The surface that this minibinder covers on SixA, a phosphohistidine phosphatase from Desulfuromonas, is built mostly from helices and the loops beside them. A leucine, an alanine and a tyrosine offer nonpolar footholds among many charged side chains. Every structure and binding outcome described here comes from computation rather than experiment.

The target sequence: MKLYLMQHGQALSKQDDPERPLSREGVEQIKWTAKAVHRLGLNFDLVICSPKRRAHQTAALVCEKIRYPYSDIRELDVVLPDHEPKELLKHLDRFDGENLLIVGHLPHLSRLTSRLLGRDGDTVRFENGGLLCIELLPEGNLLTSMLTPDQLRLIAGG

The starting binder sequence: SLENLNKEEALKEMKKLVKEAREQEKNGIDQAKTLDKVIIVFDVMKKFYTKEEMEEIIESFGLDPTEKVYDLLMLSLVFHDDPDN

Backbone model:
Amino acid sequence: MKLYLMQHGQALSKQDDPERPLSREGVEQIKWTAKAVHRLGLNFDLVICSPKRRAHQTAALVCEKIRYPYSDIRELDVVLPDHEPKELLKHLDRFDGENLLIVGHLPHLSRLTSRLLGRDGDTVRFENGGLLCIELLPEGNLLTSMLTPDQLRLIAGG
Amino acid sequence: SLENLNKEEALKEMKKLVKEAREQEKNGIDQAKTLDKVIIVFDVMKKFYTKEEMEEIIESFGLDPTEKVYDLLMLSLVFHDDPDN
């Protein structure tokens, strides 16, 4: 199974908007990420996002571009910033697809990555709209790609 | 089918779907299938309307920015002029 991890796009502060939607810059950023995902030929059997508006908007932009049905996007609390990675891993035990996208937050994504790769601390740097792929294998998990938002934008032709 | 609508039919169908989605959200009814249709009709409308005209049409619906159909329409505009579509 390939696990694709994406941090939501840049969002407004709570002071500017209490629901913290994507900023204009965040929408632009995820537009380029979504175009890159499409050009890379990536497809997903399941898209999970946190229920936070910024995470759902990020997932919706990616899904629009790759023609993944909007109604099939799954909001799960287990990918919220402060939830334990093991809660998500229990959900994944029942997933029988090959490619999963998770749109989530720090620190959850960092903790999840450290747990999956058997490392302490933040050995992988997430950025808003970046994309990681970890291949889950019985013999041991592998980080197979890490693309920064700038690299994704270059792939998209931006 | 929805993908074969002409200009006038597509606008009429979008108005119907937006009204339906708003009523479903107000009543706590699952709007997932209605929102999928909104995306299809939006793609048809892109053939007939400029991005600016689509913005004016969406504004004319009088949507609250917290409504899911508003989010979906505004996010779909992001790709309106995208040559990869």
């Amino acid at each position: 199974m390939k696990l694709y991890l994406m941090q939501h796009g840049q969002a407004l502060s709570k002071q500017d908007d209490p629901e913290r939607p994507l900023s204009r810059e965040g929408v632009e950023q995820i537009k380029w990420t979504a175009k890159a995902v499409h050009r890379l030929g990536l497809n997903f059997d399941l898209v999970i996002c946190s229920p936070k508006r910024r995470a759902h908007q990020t997932a919706a932009l990616v899904c629009e571009k790759i023609r993944y049905p909007y109604s099939d996007i799954r909001e799960l609390d287990v990918v919220l910033p402060d939830h334990e990675p093991k809660e998500l891993l229990k959900h994944l035990d029942r997933f029988d697809g090959e490619n999963l996208l998770i749109v989530g937050h720090l620190p959850h994504l960092s903790r999840l990555t450290s747990r999956l790769l058997g490392r302490d601390g933040d050995t992988v740097r997430f950025e808003n709209g970046g994309l990681l792929c970890i291949e889950l294998l019985p013999e041991g998990n592998l980080l197979t790609s890490m693309l920064t938002p700038d690299q994704l934008r270059l792939i998209a032709g931006g | 089918s929805l993908e074969n609508l002409n200009k006038e039919e597509a606008l009429k169908e979008m108005k119907k779907l937006v009204k339906e989605a708003r009523e479903q959200e107000k009543n706590g009814i699952d709007q997932a299938k209605t929102l999928d249709k909104v995306i299809i009709v939006f793609d048809v409308m892109k053939k007939f309307y400029t991005k600016e005209e689509m913005e004016e049409i969406i504004e004319s619906f009088g949507l609250d920015p917290t409504e899911k159909v508003y989010d979906l329409l505004m996010l779909s505009l992001v790709f309106h002029d995208d040559p990869d579509n």

The binder presents its second and fourth helices. Its Leu35, Ile39 and Leu72 gather around target Tyr70, while its Leu75, Val78 and Phe79 cover target Leu61. Among the polar contacts, binder Asp36 meets the target loop at Ser71, binder Asp71 pairs with target Arg53, and the binder's acidic tail lies against basic residues. This sequence is the first working design, the best so far, from which a mutant is made and against which it is judged.

The first mutant carries K68R in helix 4, where the lysine only grazes target Tyr70. In the model, the mutation seems to help binding, and it is kept. Arg68 lies against target His56 and Tyr70, hydrogen bonds to both, and forms a salt bridge with target Glu75. Its broad guanidinium group probably spans these partners more readily than an amine does, at least in this setting.

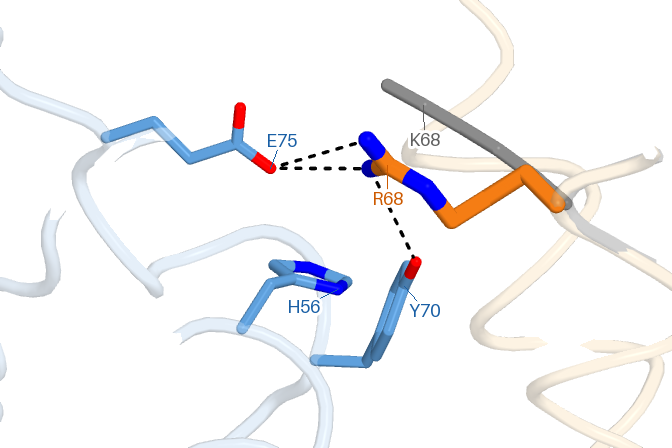
Binder mutation K68R, with the old side chain in gray, the new one in orange, and target His56, Tyr70 and Glu75 in blue. Dashes in these pictures mark polar contacts in a single prediction; a bond that most other predictions lack is treated as absent in the text.

The next mutant combines L35M and S76R, replacing a leucine that rests on target Tyr70 and a serine hydrogen bonded to target Glu64. The change is predicted to help binding, and both mutations enter the working design. Met35 stays on the tyrosine and Arg76 forms a salt bridge with the glutamate, although binder Ala32 leaves target Ser71 and binder Asp36 loses its bonds to the target backbone. Either the charge pair or the flexible methionine could supply the gain.

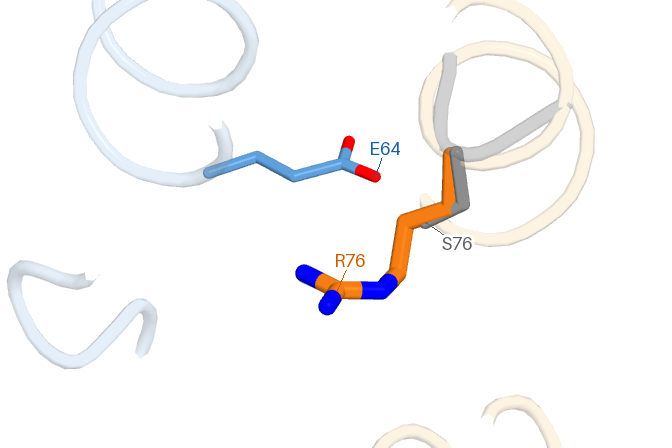
Binder mutation S76R beside target Glu64.

D43R, L75I, R76S and F79L come together. Asp43 has no stable partner at this point, Leu75 touches target Gln57 and Leu61, Arg76 pairs with target Glu64, and Phe79 spreads over target Lys31, Lys35, Leu61, Glu64 and Lys65. The set is predicted to strengthen binding and is carried forward. Arg43 hydrogen bonds to the backbone of target Glu64 and lies along target Arg67 despite their like charges. Ile75 adds target Ala60, Ser76 regains its hydrogen bond, and Leu79 keeps target Leu61, Glu64 and Lys65. Binder Ala32 and Asp36 also recover their lost contacts. Both helices may be seated better, but no single mutation can take the credit.

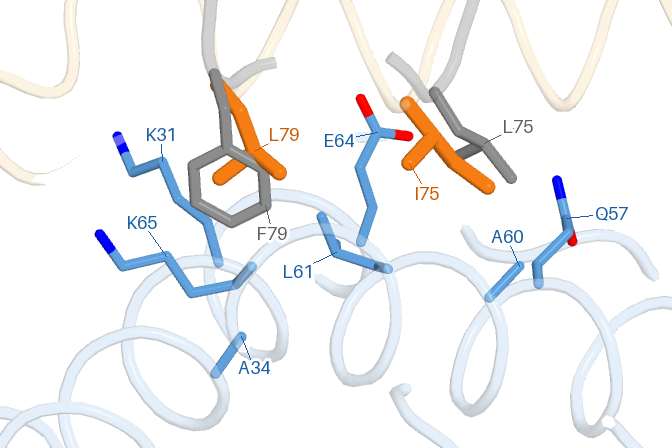
Binder mutations F79L and L75I, with target residues including Ala60, Leu61, Glu64 and Lys65.

I39Y and D71T replace an isoleucine lying against target Glu64 and Tyr70 and an aspartate that pairs with target Arg53 and hydrogen bonds to target Gln57. This mutant is modelled as a far worse binder than the working design, which stands. No reliable bound arrangement emerges. Threonine lacks the charge for a salt bridge and tyrosine may crowd its neighbours, so either could be responsible.

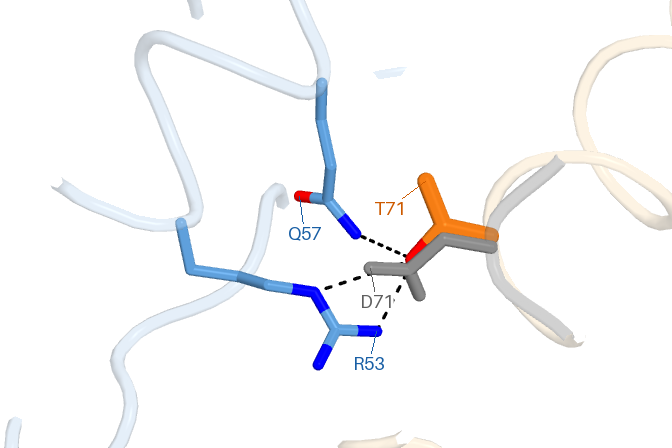
Binder mutation D71T beside target Arg53 and Gln57.

R68K restores lysine where the arginine now touches target His56 and pairs with target Glu75. The computed effect on binding is negligible, and the working design retains Arg68. Lys68 finds no lasting partner, so the contacts do not explain the tie. The earlier advantage of arginine apparently depends on the rest of the interface.

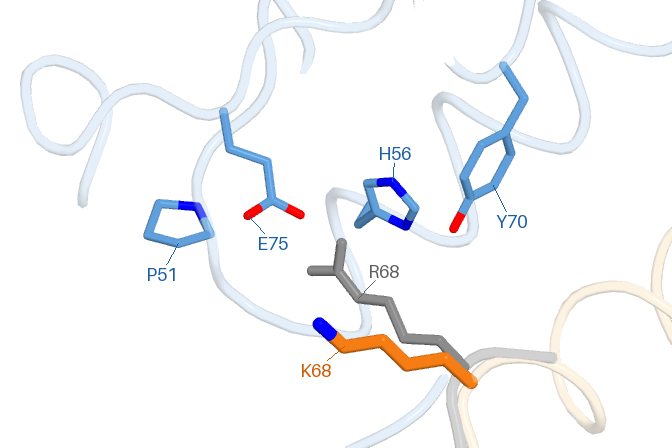
Binder mutation R68K among target Pro51, His56, Tyr70 and Glu75.

D36S is paired with T66N. Asp36 hydrogen bonds to the backbone of target Tyr70 and Ser71 and to the Ser71 side chain, while Thr66, in a loop, touches target Glu19. In the model, the pair seems to hurt binding greatly, and it is dropped. Ser36 bonds only to the serine side chain, and binder Ile39, Arg43 and Ser76 lose their earlier contacts with target Glu64, though Arg43 gains a salt bridge to it. Asn66 adds a hydrogen bond to target Arg53. The lost grip on the target backbone is a plausible cause.

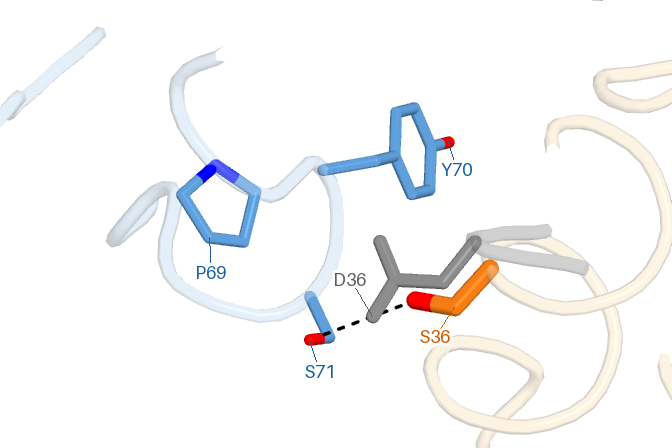
Binder mutation D36S beside target Pro69, Tyr70 and Ser71.

K33S, R68A, D71S and I75V each shorten a side chain. Lys33 only brushes target Ser71, Arg68 meets target His56 and Glu75, Asp71 holds target Arg53 and Gln57, and Ile75 covers target Gln57, Ala60 and Leu61. The change is predicted to hurt binding severely and is not kept. The binder cannot be placed with confidence, perhaps because helix 4 gives up charge pairing and nonpolar bulk at once.

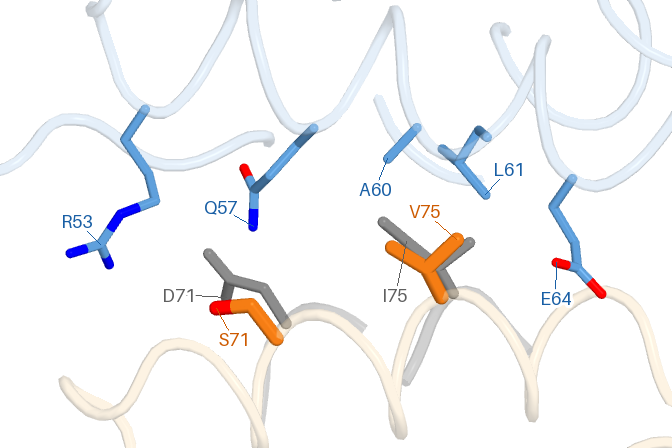
Binder mutations I75V and D71S, with target Arg53, Gln57, Ala60, Leu61 and Glu64.

Another mutant carries R43M, D71A, L72I and D82A. Arg43 contacts target Glu64 and Arg67, Leu72 rests on target Tyr70, and Asp71 and Asp82 pair with target Arg53 and Lys65 respectively. The set is predicted to weaken binding sharply and is set aside. There is no trustworthy complex to inspect, but removing carboxylates that face basic residues is likely to contribute.

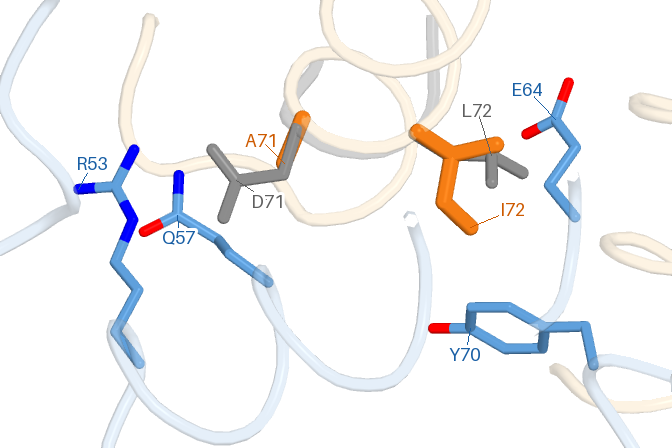
Binder mutations D71A and L72I, laid onto the working design's pose beside target Arg53, Gln57, Glu64 and Tyr70.

A32G, T66S, S76N and L79F alter the residues touching target Ser71, Glu19, Glu64 and the patch around Leu61, in that order. The mutant is expected to bind far less well than the working design, which is retained. Gly32 and Ser66 keep little or no contact, Phe79 merely skims target Lys31, and the backbone at binder positions 75 and 76 bonds to that lysine. Helix 4 appears to shift. Because phenylalanine sits against target Leu61 in earlier designs, its size alone is an unlikely explanation.

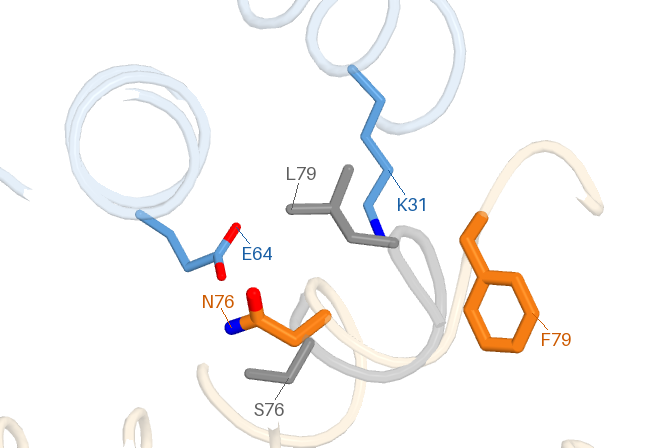
Binder mutations L79F and S76N near target Lys31 and Glu64, with the working design laid onto the mutant's pose.

R43A and R68I exchange the arginine beside target Glu64 and Arg67 and the one beside target His56 and Glu75. The prediction is strongly unfavorable, and both arginines stay. Ala43 has no steady partner, and Ile68 hardly reaches target Tyr70. Since lysine at 68 gives up its contacts without evident cost, suspicion falls on position 43, although a branched, uncharged residue at 68 may carry its own penalty.

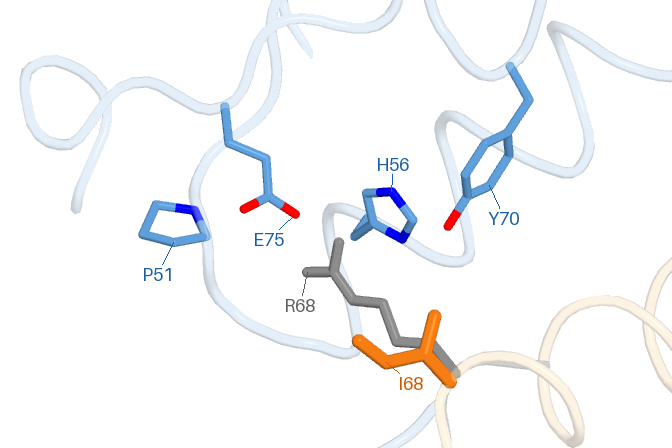
Binder mutation R68I among target Pro51, His56, Tyr70 and Glu75.

K33R, I39V, L72F and N85T follow. Ile39 and Leu72 flank target Tyr70, with Ile39 also reaching target Glu64, whereas Lys33 and Asn85 make only glancing contacts. As modelled, the combination seems to hurt binding badly, and it is discarded. Phe72 touches target Glu64 and Tyr70, but Val39 scarcely meets the tyrosine and binder Ile75 leaves target Ala60. Arg33 and Thr85 remain peripheral. Redistributing bulk around the tyrosine probably disturbs the fit.

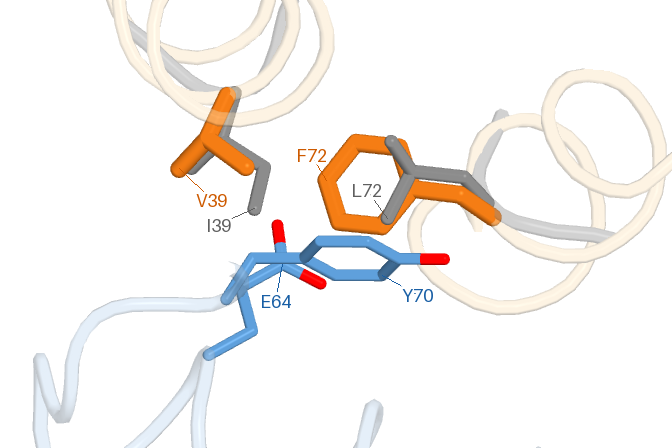
Binder mutations L72F and I39V beside target Glu64 and Tyr70.

D36L, R43W, L72K and D84W change the chemistry at scattered sites. Asp36 holds the target loop at Ser71, Arg43 lies along target Arg67, Leu72 touches target Tyr70, and Asp84 meets target His38 and pairs with Arg39. The change is computed to hurt binding greatly and is not adopted. No dependable placement is found. A likely difficulty is that nonpolar groups replace polar anchors while a charge enters a nonpolar contact.

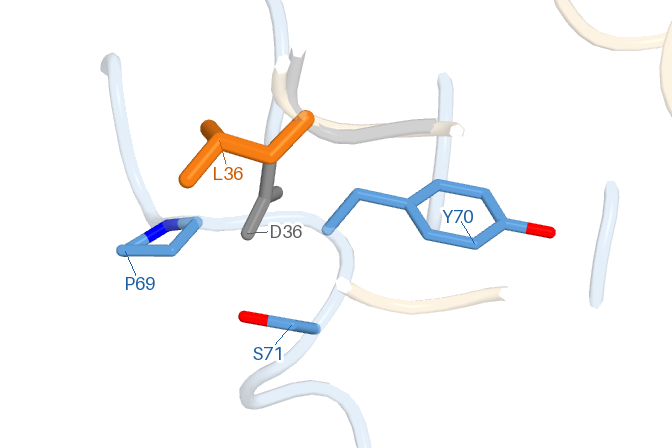
Binder mutation D36L, laid onto the working design's pose beside target Pro69, Tyr70 and Ser71.

L72H and L79R replace the leucine on target Tyr70 and the leucine on target Leu61, Glu64 and Lys65. The pair is predicted to weaken binding markedly, so the leucines remain. His72 makes only faint contact with the tyrosine, and Arg79 leaves target Leu61 while lying against the like-charged target Lys65. Lost nonpolar packing and added repulsion may both contribute.

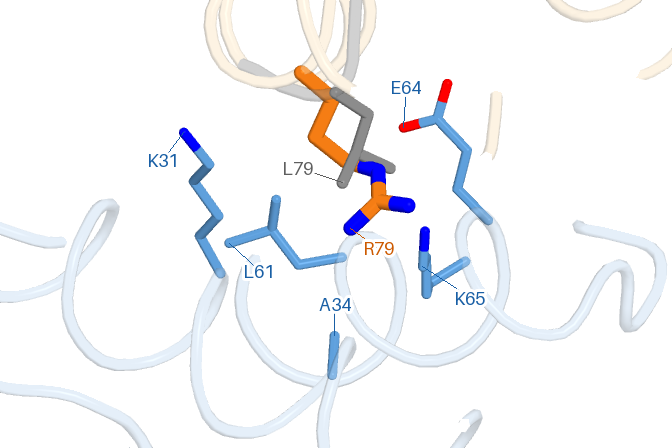
Binder mutation L79R among target Lys31, Ala34, Leu61, Glu64 and Lys65.

D36T alone replaces the aspartate bonded to target Ser71 and the Tyr70 backbone. This mutant is modelled as a much poorer binder than the working design and is not kept. Thr36 only grazes the serine, and the contacts around target Glu64 rearrange as they do in the Ser36 mutant. New links from the binder's tail to target Lys65 do not compensate. Here the loss traces to one position, and it suggests that a short hydroxyl side chain cannot replace a carboxylate accepting hydrogen bonds from the loop backbone.

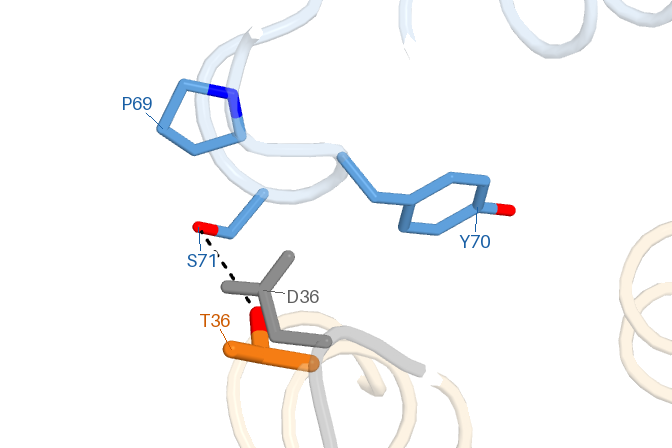
Binder mutation D36T beside target Pro69, Tyr70 and Ser71.

R43P, R68E, L72Y and I75R affect the residues facing target Arg67, Glu75, Tyr70 and the Ala60–Leu61 patch, respectively. The predicted effect is highly unfavorable, and the working design is unchanged. With no credible bound structure, the reasons are conjecture: proline may distort helix 2, glutamate may repel target Glu75, and the larger, more polar residues at 72 and 75 may not fit.

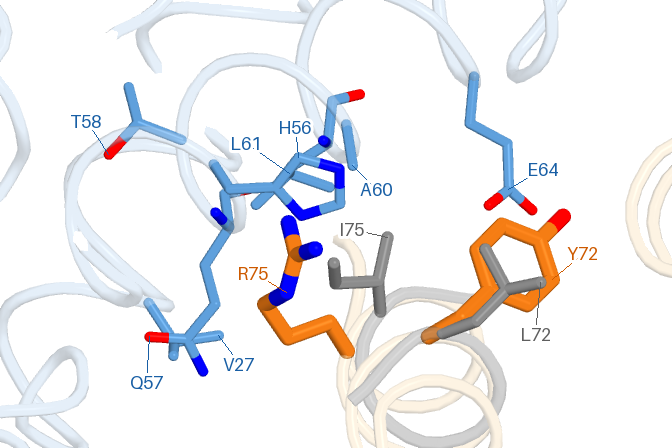
Binder mutations I75R and L72Y, laid onto the working design's pose near target residues including Gln57, Ala60, Leu61 and Glu64.

The best design overall is the third mutant, which is predicted to bind far better than the start and has a confidently modelled interface. It carries L35M, D43R, K68R, L75I and F79L, with position 76 returned to serine.

Its sequence: SLENLNKEEALKEMKKLVKEAREQEKNGIDQAKTMDKVIIVFRVMKKFYTKEEMEEIIESFGLDPTERVYDLLMISLVLHDDPDN

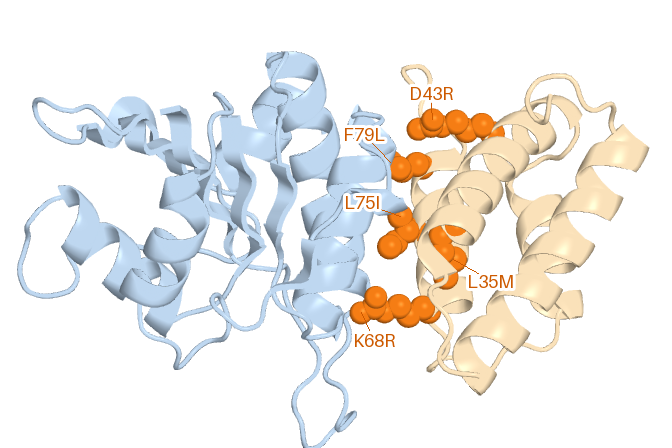
The whole final complex, with the target in pale blue, the binder in pale orange, and side chains that differ from the start as orange spheres.

The predictions favor a binder that covers this target's nonpolar footholds with aliphatic side chains and secures them with polar anchors. The clearest requirement is aspartate at binder position 36, holding the target backbone at Tyr70 and Ser71. Aspartate at binder position 71, facing target Arg53 and Gln57, also appears important, though it is only ever changed alongside other residues. Binder Met35, Ile39 and Leu72 suit target Tyr70, and binder Ile75 and Leu79 suit the patch around target Leu61.

At the rim, the favored binder has arginine at 43, arginine or lysine at 68, serine at 76, and aspartates at 82 and 84 facing target Lys65 and Arg39. The predictions argue against trading the anchoring carboxylates for neutral groups. On the less direct evidence of combined mutations, they also argue against removing both rim arginines, placing rings at 72, or introducing charge at 72, 75 or 79.